Nanobody variants against a VOC family protein from Bacteroidota

Target sequence: MEKKNYQLGQFVWADYATEQAEALKEFYKEVAGWKEHPIAMKDDAGDYQDYAMLTADNEAAGGVCHRRGVNSKIPSQWIMYIYAPDVDERLEKVLALGGKFIHGSKGKDDKYSFVIVEDPAGAVFGIGRME

Starting nanobody, numbered sequentially along the chain like the target: QVQLVETGGGLVQTGGSLRLSCKASGRSDVYSRRGWFRQAPGKERDFVAKINLILGTTTYADSVKGRFTISRDNASNMVYLLMNNLKPEDTAVYYCAAGSFRPFSSDNEDEYDYWGQGTQVTVSS

Backbone model:
Amino acid sequence: MEKKNYQLGQFVWADYATEQAEALKEFYKEVAGWKEHPIAMKDDAGDYQDYAMLTADNEAAGGVCHRRGVNSKIPSQWIMYIYAPDVDERLEKVLALGGKFIHGSKGKDDKYSFVIVEDPAGAVFGIGRME
Amino acid sequence: QVQLVETGGGLVQTGGSLRLSCKASGRSDVYSRRGWFRQAPGKERDFVAKINLILGTTTYADSVKGRFTISRDNASNMVYLLMNNLKPEDTAVYYCAAGSFRPFSSDNEDEYDYWGQGTQVTVSS
């Protein structure tokens, strides 16, 4: 089995970008029993680490990240991500149905790998293509 | 601060198999995305396969699906590329690459921070 089969709309990841990433990763280690896995990060101020959080059985739980670099504009809350094979197409539907764009990341092909949006009631969530 | 060393390249006949190895050293634990790319003479470097060491997910270029398998041994800091049913068009220098974990990423070489020196694979008719 080389590749997971994700279904459109399946929850596939969660991230939390915060000004208190170091303290909160320790909080979630105690509260949820998670383990940290450090992730090398860099911005104009230098090197730092974000954290992928894992269960005791090494299942991925989510990310606890600094609000720096690529995450500097992300709302500071847990953000759940749903899977979509075509993120741009889903974003068009979000906007047409009264949602709002907050943030996104594009590759060289000018296609989004993920977006962070609001639904019409103001709830924040993400839409992403898994790697 | 991460070194990647590829081994296992060589000369093989069409239809043959090779297994490439990539040994990571240094602070490789914080660069949890691994990829294989290849470059034929006069061509740009092309994506071959990638594996996310945290999520366990794999992705393959269409040209190698069903023939190549990327795998890992985390205890030894090794990533492998098993190449079956090799064709002359697979002839290239193969590069191992490492980048930071991203749950939502592209196949672009720009998302990899460290690269090995490469290993030559030559597939003869």
């Amino acid at each position: 089995m080389e590749k997971k089969n994700y279904q459109l709309g399946q929850f596939v990841w969660a991230d939390y970008a915060t000004e208190q990433a170091e303290a909160l990763k320790e909080f979630y280690k105690e509260v949820a029993g998670w383990k940290e896995h450090p992730i090398a990060m860099k911005d104009d101020a230098g090197d730092y680490q974000d954290y992928a959080m894992l269960t005791a059985d090494n299942e991925a739980a989510g990310g606890v990240c600094h609000r720096r670099g690529v995450n500097s504009k992300i709302p500071s809350q847990w953000i759940m991500y749903i899977y979509a094979p075509d993120v741009d197409e889903r974003l068009e539907k979000v906007l047409a149905l009264g949602g709002k764009f907050i943030h996104g990341s594009k590759g060289k092909d000018d296609k989004y790998s993920f977006v962070i949006v609001e639904d019409p009631a103001g709830a924040v969530f993400g839409i992403g293509r898994m790697e | 601060q991460v070194q990647l060393v590829e081994t296992g390249g060589g000369l093989v006949q069409t239809g043959g198999s090779l297994r490439l190895s990539c040994k990571a050293s240094g602070r490789s634990d914080v660069y949890s995305r691994r990829g294989w790319f290849r470059q034929a003479p006069g061509k740009e470097r092309d994506f071959v396969a990638k594996i996310n060491l945290i999520l366990g997910t794999t992705t393959y270029a269409d040209s190698v699906k069903g023939r190549f398998t990327i795998s890992r041994d985390n205890a030894s800091n090794m990533v492998y590329l098993l190449m079956n049913n090799l064709k002359p068009e697979d002839t290239a220098v193969y590069y191992c690459a490492a980048g930071s974990f991203r749950p939502f990423s592209s196949d672009n070489e720009d998302e990899y921070d460290y690269w090995g020196q490469g290993t030559q694979v030559t597939v003869s008719s």

Nothing here is measured in a lab: structures and outcomes alike are computed predictions.

Assuming the binder acquires p.Lys50Arg, the complex is predicted to be about as stable as before. In CDR2, Lys50 packs against target Glu131, whereas arginine only grazes it, and binder Ser105 loses its hydrogen bond there. These contacts seem to matter little, and the starting design remains the reference.

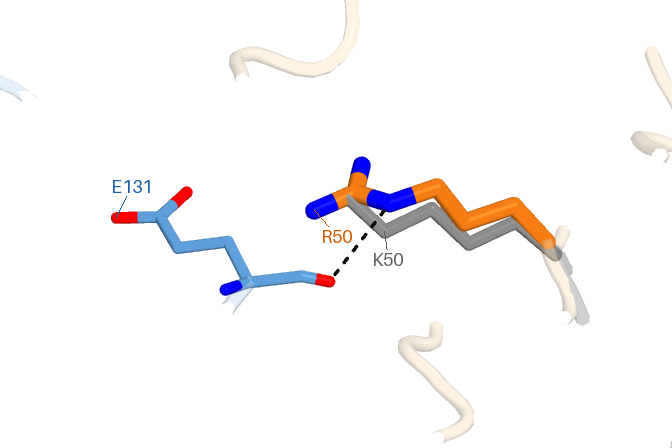
p.Lys50Arg beside target Glu131, with the old side chain gray, the new one orange and the target blue. In every panel, a dashed line is a polar contact in that particular model; the description keeps to bonds found in a majority of the models.

The binder with p.Ile54Asp + p.Leu55Ser + p.Pro103Asp is predicted to underperform the reference by far. No reliable pose emerges. Ile54 had rested on target His37 and Ala52, Leu55 on target Trp13 and Met130, and CDR3's Pro103 on the same tryptophan. Polar replacements probably suit this largely hydrophobic surface poorly.

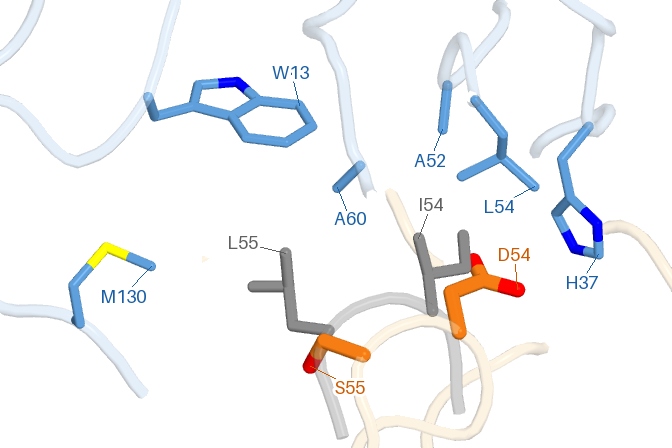
p.Leu55Ser and p.Ile54Asp laid onto the earlier pose, near target Trp13, His37 and Met130.

Predicted affinity after p.Ser100Tyr + p.Pro103His + p.Phe104Gln is sharply reduced, and the binder cannot be placed with confidence. These CDR3 changes remove Ser100's hydrogen bond to the target Ala40 backbone, the proline against target Trp13, and a phenyl ring nestled among target Trp13, Tyr81, Phe114 and Met130. Glutamine is plausibly too polar for that pocket.

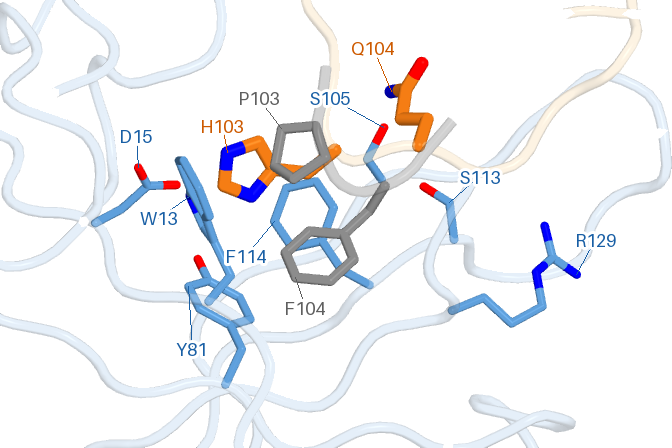
p.Phe104Gln and p.Pro103His laid onto the earlier pose, near target Trp13, Tyr81 and Phe114.

When p.Thr59Ile + p.Phe104Ala + p.Ser105Asn is modeled, the complex is destabilized. Ile59 in CDR2 packs more closely on target Glu131, but Asn105 drops serine's hydrogen bond to it. Ala104 makes no lasting contact, so the vacated aromatic pocket is a likely cost.

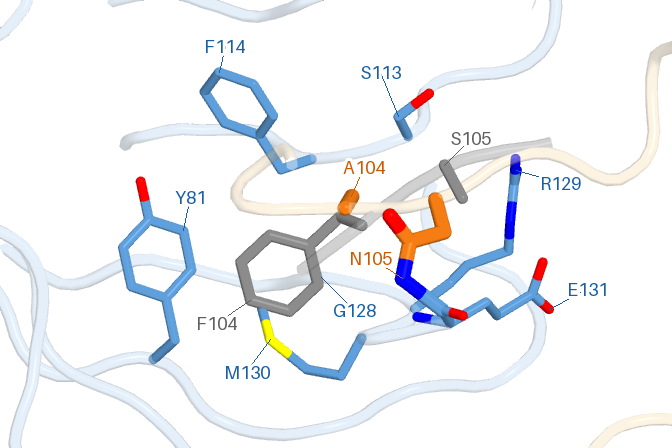
p.Phe104Ala and p.Ser105Asn near target Tyr81, Phe114 and Glu131.

With p.Asp29Ser + p.Tyr31Ile + p.Phe101Gln, the complex is expected to be much less stable, and it has no dependable pose. In the reference CDR1, Asp29's backbone bonds to target His37 and Tyr31 lies on target Ala40, while CDR3's Phe101 covers target Trp13 and Ile39. Losing both aromatic rings may strip away needed packing.

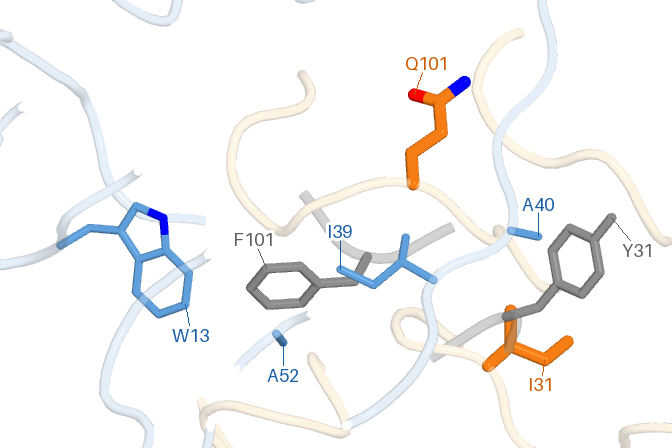
p.Phe101Gln and p.Tyr31Ile laid onto the earlier pose, near target Trp13, Ile39 and Ala40.

The binder carrying p.Ser100Asn + p.Asn108Glu + p.Glu109Asp falls short of the reference in prediction. Asn100 preserves the hydrogen bond to target Ala40, but Glu108 gives up the packing on target Lys108, and Asp109 only brushes target Glu131. The pose shifts, and binder Val30 loses its backbone bond to target Ala40, which may contribute.

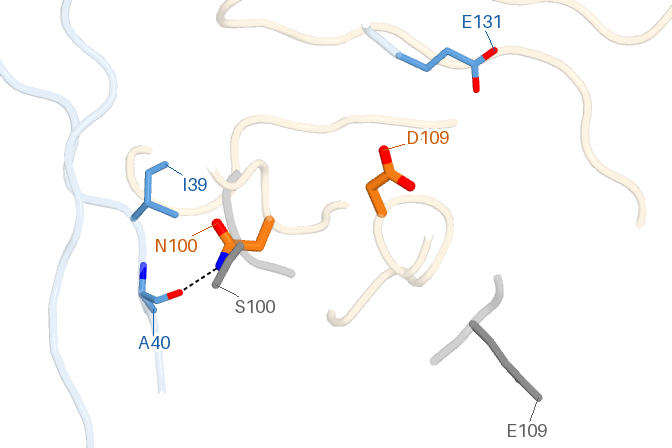
p.Ser100Asn and p.Glu109Asp with target Ile39, Ala40 and Glu131.

Computed affinity after p.Asn52Gln + p.Leu55Asn + p.Thr57Ile is essentially unchanged, so the reference stays. Gln52 lets go of target Glu131, Asn55 leaves target Trp13 and Met130, and Ile57 keeps target Lys4 but not Tyr6. New packing, by binder Ile54 on target Leu54 and binder Phe101 on target Ala52, may compensate. This part of CDR2 appears to have some latitude.

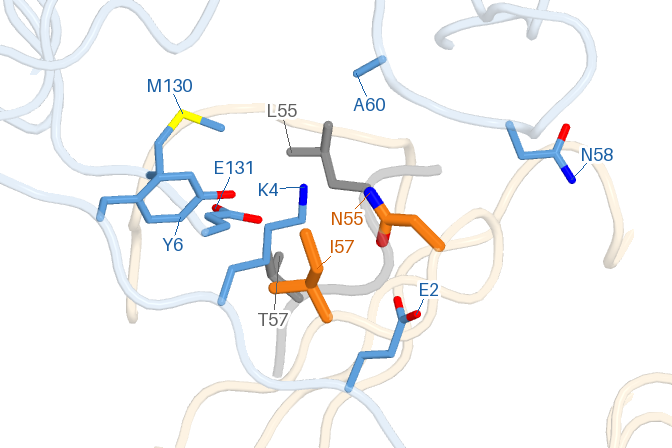
p.Thr57Ile and p.Leu55Asn near target Lys4, Tyr6 and Met130.

Modeling p.Thr57Arg + p.Phe101Leu + p.Phe104Leu + p.Asn108Tyr strongly destabilizes the complex and shifts the pose. Arg57 gains a hydrogen bond to the target Met130 backbone, while Tyr108 hardly reaches target Lys108. Both leucines lose target Trp13, with Leu101 retaining only target Ile39 and Leu104 only target Tyr81 and Phe114. Hydrophobicity alone seems a poor substitute for broad, flat rings.

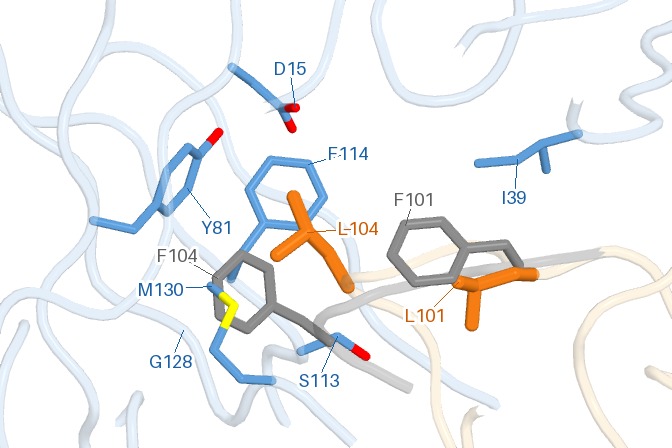
p.Phe104Leu and p.Phe101Leu near target Ile39, Tyr81 and Phe114.

Should the binder acquire p.Asn52Lys + p.Leu55Val + p.Thr57Lys + p.Ser100Met, the predicted complex is far less stable. No trustworthy pose remains. Lys57 puts positive charge where threonine met target Lys4, and Met100 cannot reproduce serine's side-chain bond to target Ala40. Either could hurt, as could the changes beside target Glu131 and Trp13.

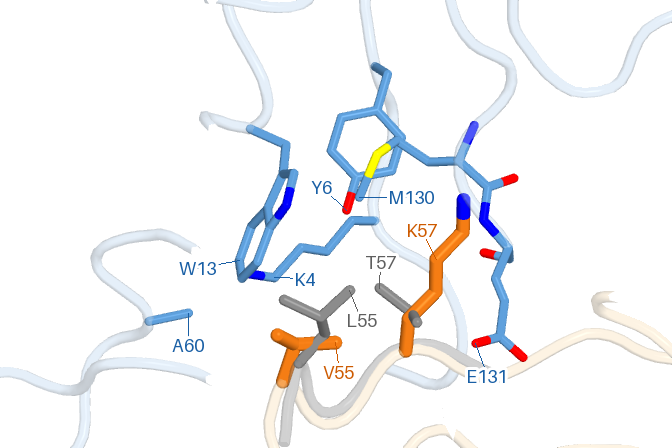
p.Leu55Val and p.Thr57Lys laid onto the earlier pose, near target Lys4, Tyr6 and Trp13.

The binder with p.Val30Ser + p.Ser100Pro + p.Asp107Asn + p.Asn108Asp is predicted to outbind the reference. Ser30 keeps valine's packing on target Pro38 and Ala40 and its backbone bond, adding a hydrogen bond to target Gln49. Pro100 trades a hydrogen bond for packing on target Ala40, Asp108 adds a bond to the target Lys108 backbone, and Asn107 skims target Glu131. Together these apparently outweigh losing binder Arg33's salt bridge to target Glu131. This variant becomes the reference.

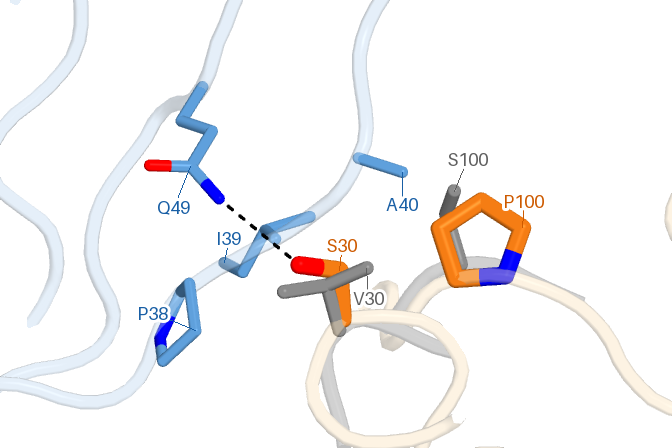
p.Val30Ser and p.Ser100Pro beside target Pro38, Ala40 and Gln49.

Modeled affinity after p.Leu55Gln + p.Pro100Ile + p.Pro103Leu is greatly reduced. Gln55 packs on target Trp13 and Met130, and Leu103 spreads from target Trp13 to Ile39 and Cys65. However, the pose moves, Ile100 leaves target Ala40, and binder Ser30 loses target Pro38 and Gln49. The prolines may have held CDR3 in a suitable shape.

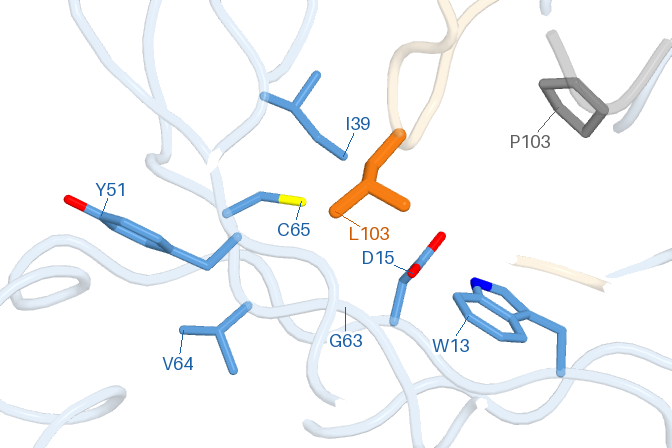
p.Pro103Leu near target Trp13, Ile39 and Cys65, with the old binder laid onto the new pose.

When p.Ser32Thr + p.Thr57Arg + p.Pro100Phe + p.Asp108Tyr is modeled, the complex is heavily destabilized. Thr32 still just touches target His37, Arg57 packs on target Tyr6 and Glu131, and Tyr108 exchanges target Lys108 for target Asp109 and Arg129. Phe100 only skims target Ala40, and binder Ser30 loses its packing as the pose shifts. Bulk at position 100 may fit poorly, as the earlier tyrosine, methionine and isoleucine also suggest.

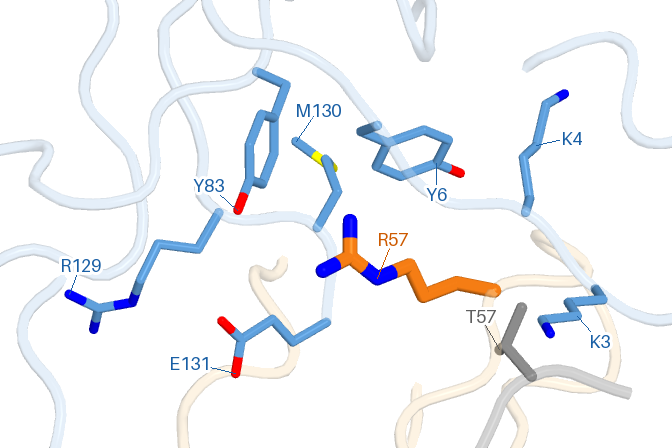
p.Thr57Arg near target Tyr6 and Glu131.

Given p.Lys50Tyr + p.Arg102Val + p.Phe104Leu, the complex is expected to be far less stable, with no credible pose. Tyrosine cannot form the salt bridge that Lys50 now makes with target Glu131, and valine replaces an arginine resting on target Met41. Leu104 again probably underfills the aromatic pocket.

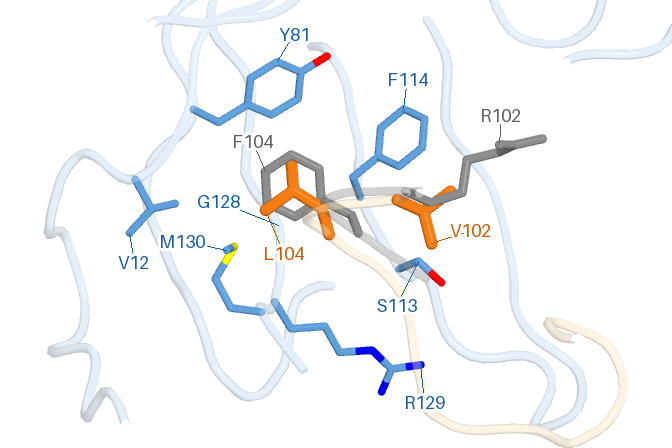
p.Phe104Leu and p.Arg102Val with target Tyr81, Phe114 and Met130.

The binder with p.Thr57Ser + p.Arg102Leu + p.Phe104Met + p.Ser105Gly underperforms the reference in prediction. Ser57 and Gly105 remain peripheral, while Leu102 loses target Met41. Flexible Met104 keeps much of the pocket, and its backbone bonds to target Ser113, but it misses target Val12 and Arg129. Methionine may be only a partial stand-in for the ring.

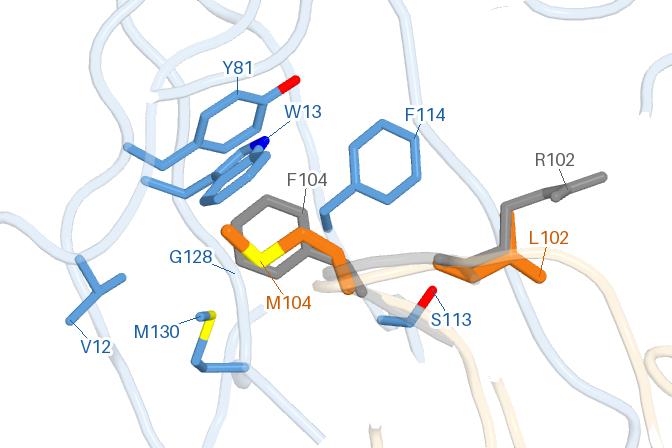
p.Phe104Met and p.Arg102Leu with target Val12, Trp13, Tyr81 and Phe114.

Predicted affinity after p.Leu53Tyr + p.Ser106Thr + p.Glu109Asp is improved, and this variant becomes the reference. Position 53 stays off the target and Thr106 touches it lightly. Asp109 forms a salt bridge with target Lys108 that glutamate did not, and binder Phe104 gains a backbone bond to target Ser113. The bridge may help, though context matters: the same substitution made none in an earlier, weaker-ranked variant.

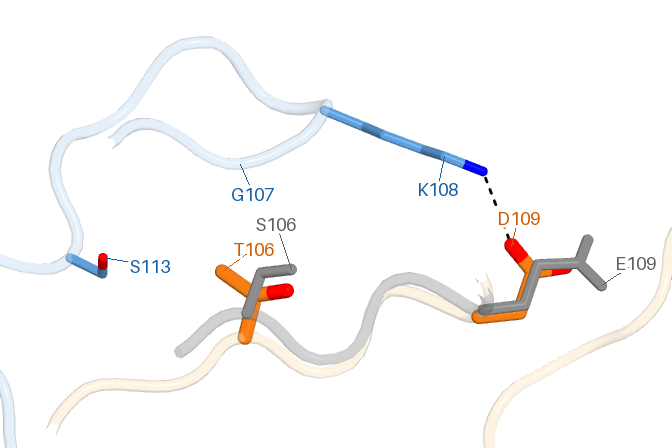
p.Ser106Thr and p.Glu109Asp near target Gly107, Lys108 and Ser113.

On modeling p.Arg33Gln, the complex is stabilized, and the substitution joins the reference. At this stage neither side chain at this CDR1 position holds a steady target contact. Binder Ile54 gains packing on target Ala52, while framework Lys65 approaches the like-charged target Lys3. The gain belongs to this substitution, but the contacts do not clearly explain it.

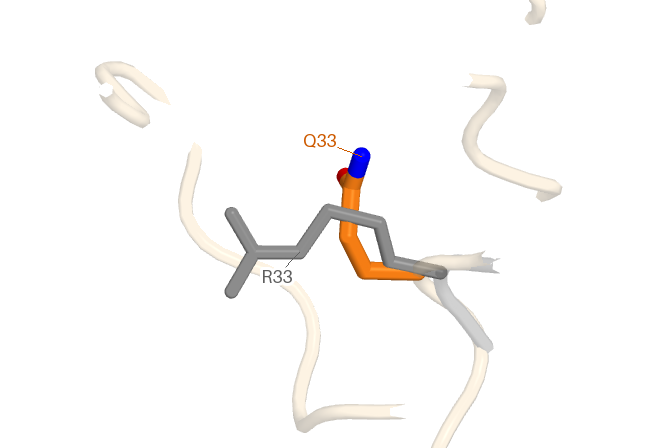
p.Arg33Gln, with no target residue close enough to draw.

Assuming the binder acquires p.Leu55Phe + p.Thr106Asp + p.Asp109Tyr, the predicted complex is much less stable. Phe55 extends from target Trp13 to Leu54 and Ala60, and Asp106 forms a salt bridge with target Arg129. Tyr109 forfeits the bridge to target Lys108, however, and binder Ser32 and Ile54 lose target His37 and Ala52, respectively. The new contacts seemingly cannot repay those losses.

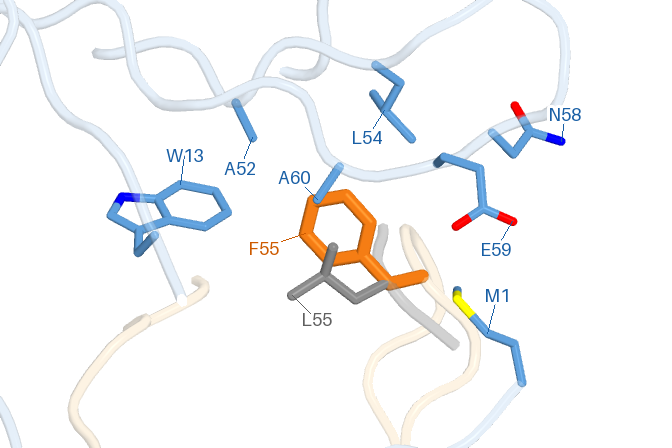
p.Leu55Phe near target Trp13, Leu54 and Ala60, with the old binder laid onto the new pose.

The best design carries p.Val30Ser + p.Arg33Gln + p.Leu53Tyr + p.Ser100Pro + p.Ser106Thr + p.Asp107Asn + p.Asn108Asp + p.Glu109Asp. It has a confidently modeled interface and is predicted to bind far better than the start.

Final sequence: QVQLVETGGGLVQTGGSLRLSCKASGRSDSYSQRGWFRQAPGKERDFVAKINYILGTTTYADSVKGRFTISRDNASNMVYLLMNNLKPEDTAVYYCAAGPFRPFSTNDDDEYDYWGQGTQVTVSS

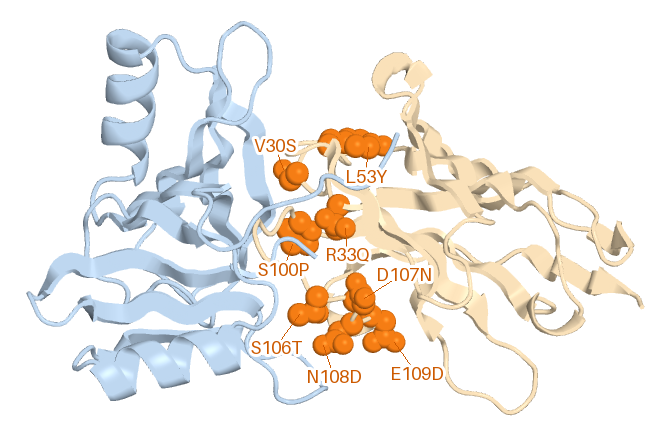
The final complex, with the target pale blue, the binder pale orange and the changed side chains as orange spheres.

The predictions favor an aromatic core in CDR3: Phe104 in the pocket formed by target Trp13, Tyr81, Phe114 and Met130, and Phe101 across target Trp13, Ile39 and Ala52, supported by Pro103 and Ile54. Around target Ala40 they favor compact side chains, with Pro100 packing and Ser30 bonding to the backbone and to target Gln49. At target Lys108 they favor short acidic residues, Asp108 and Asp109. Glutamine is preferred to arginine at binder position 33, and individual contacts with target Glu131 appear negotiable.

They disfavor replacing either phenylalanine or Pro103, adding bulk at position 100, and putting tyrosine at 108 or 109, even when new contacts appear. Because these substitutions all come in groups, the preferences for those positions remain inferences.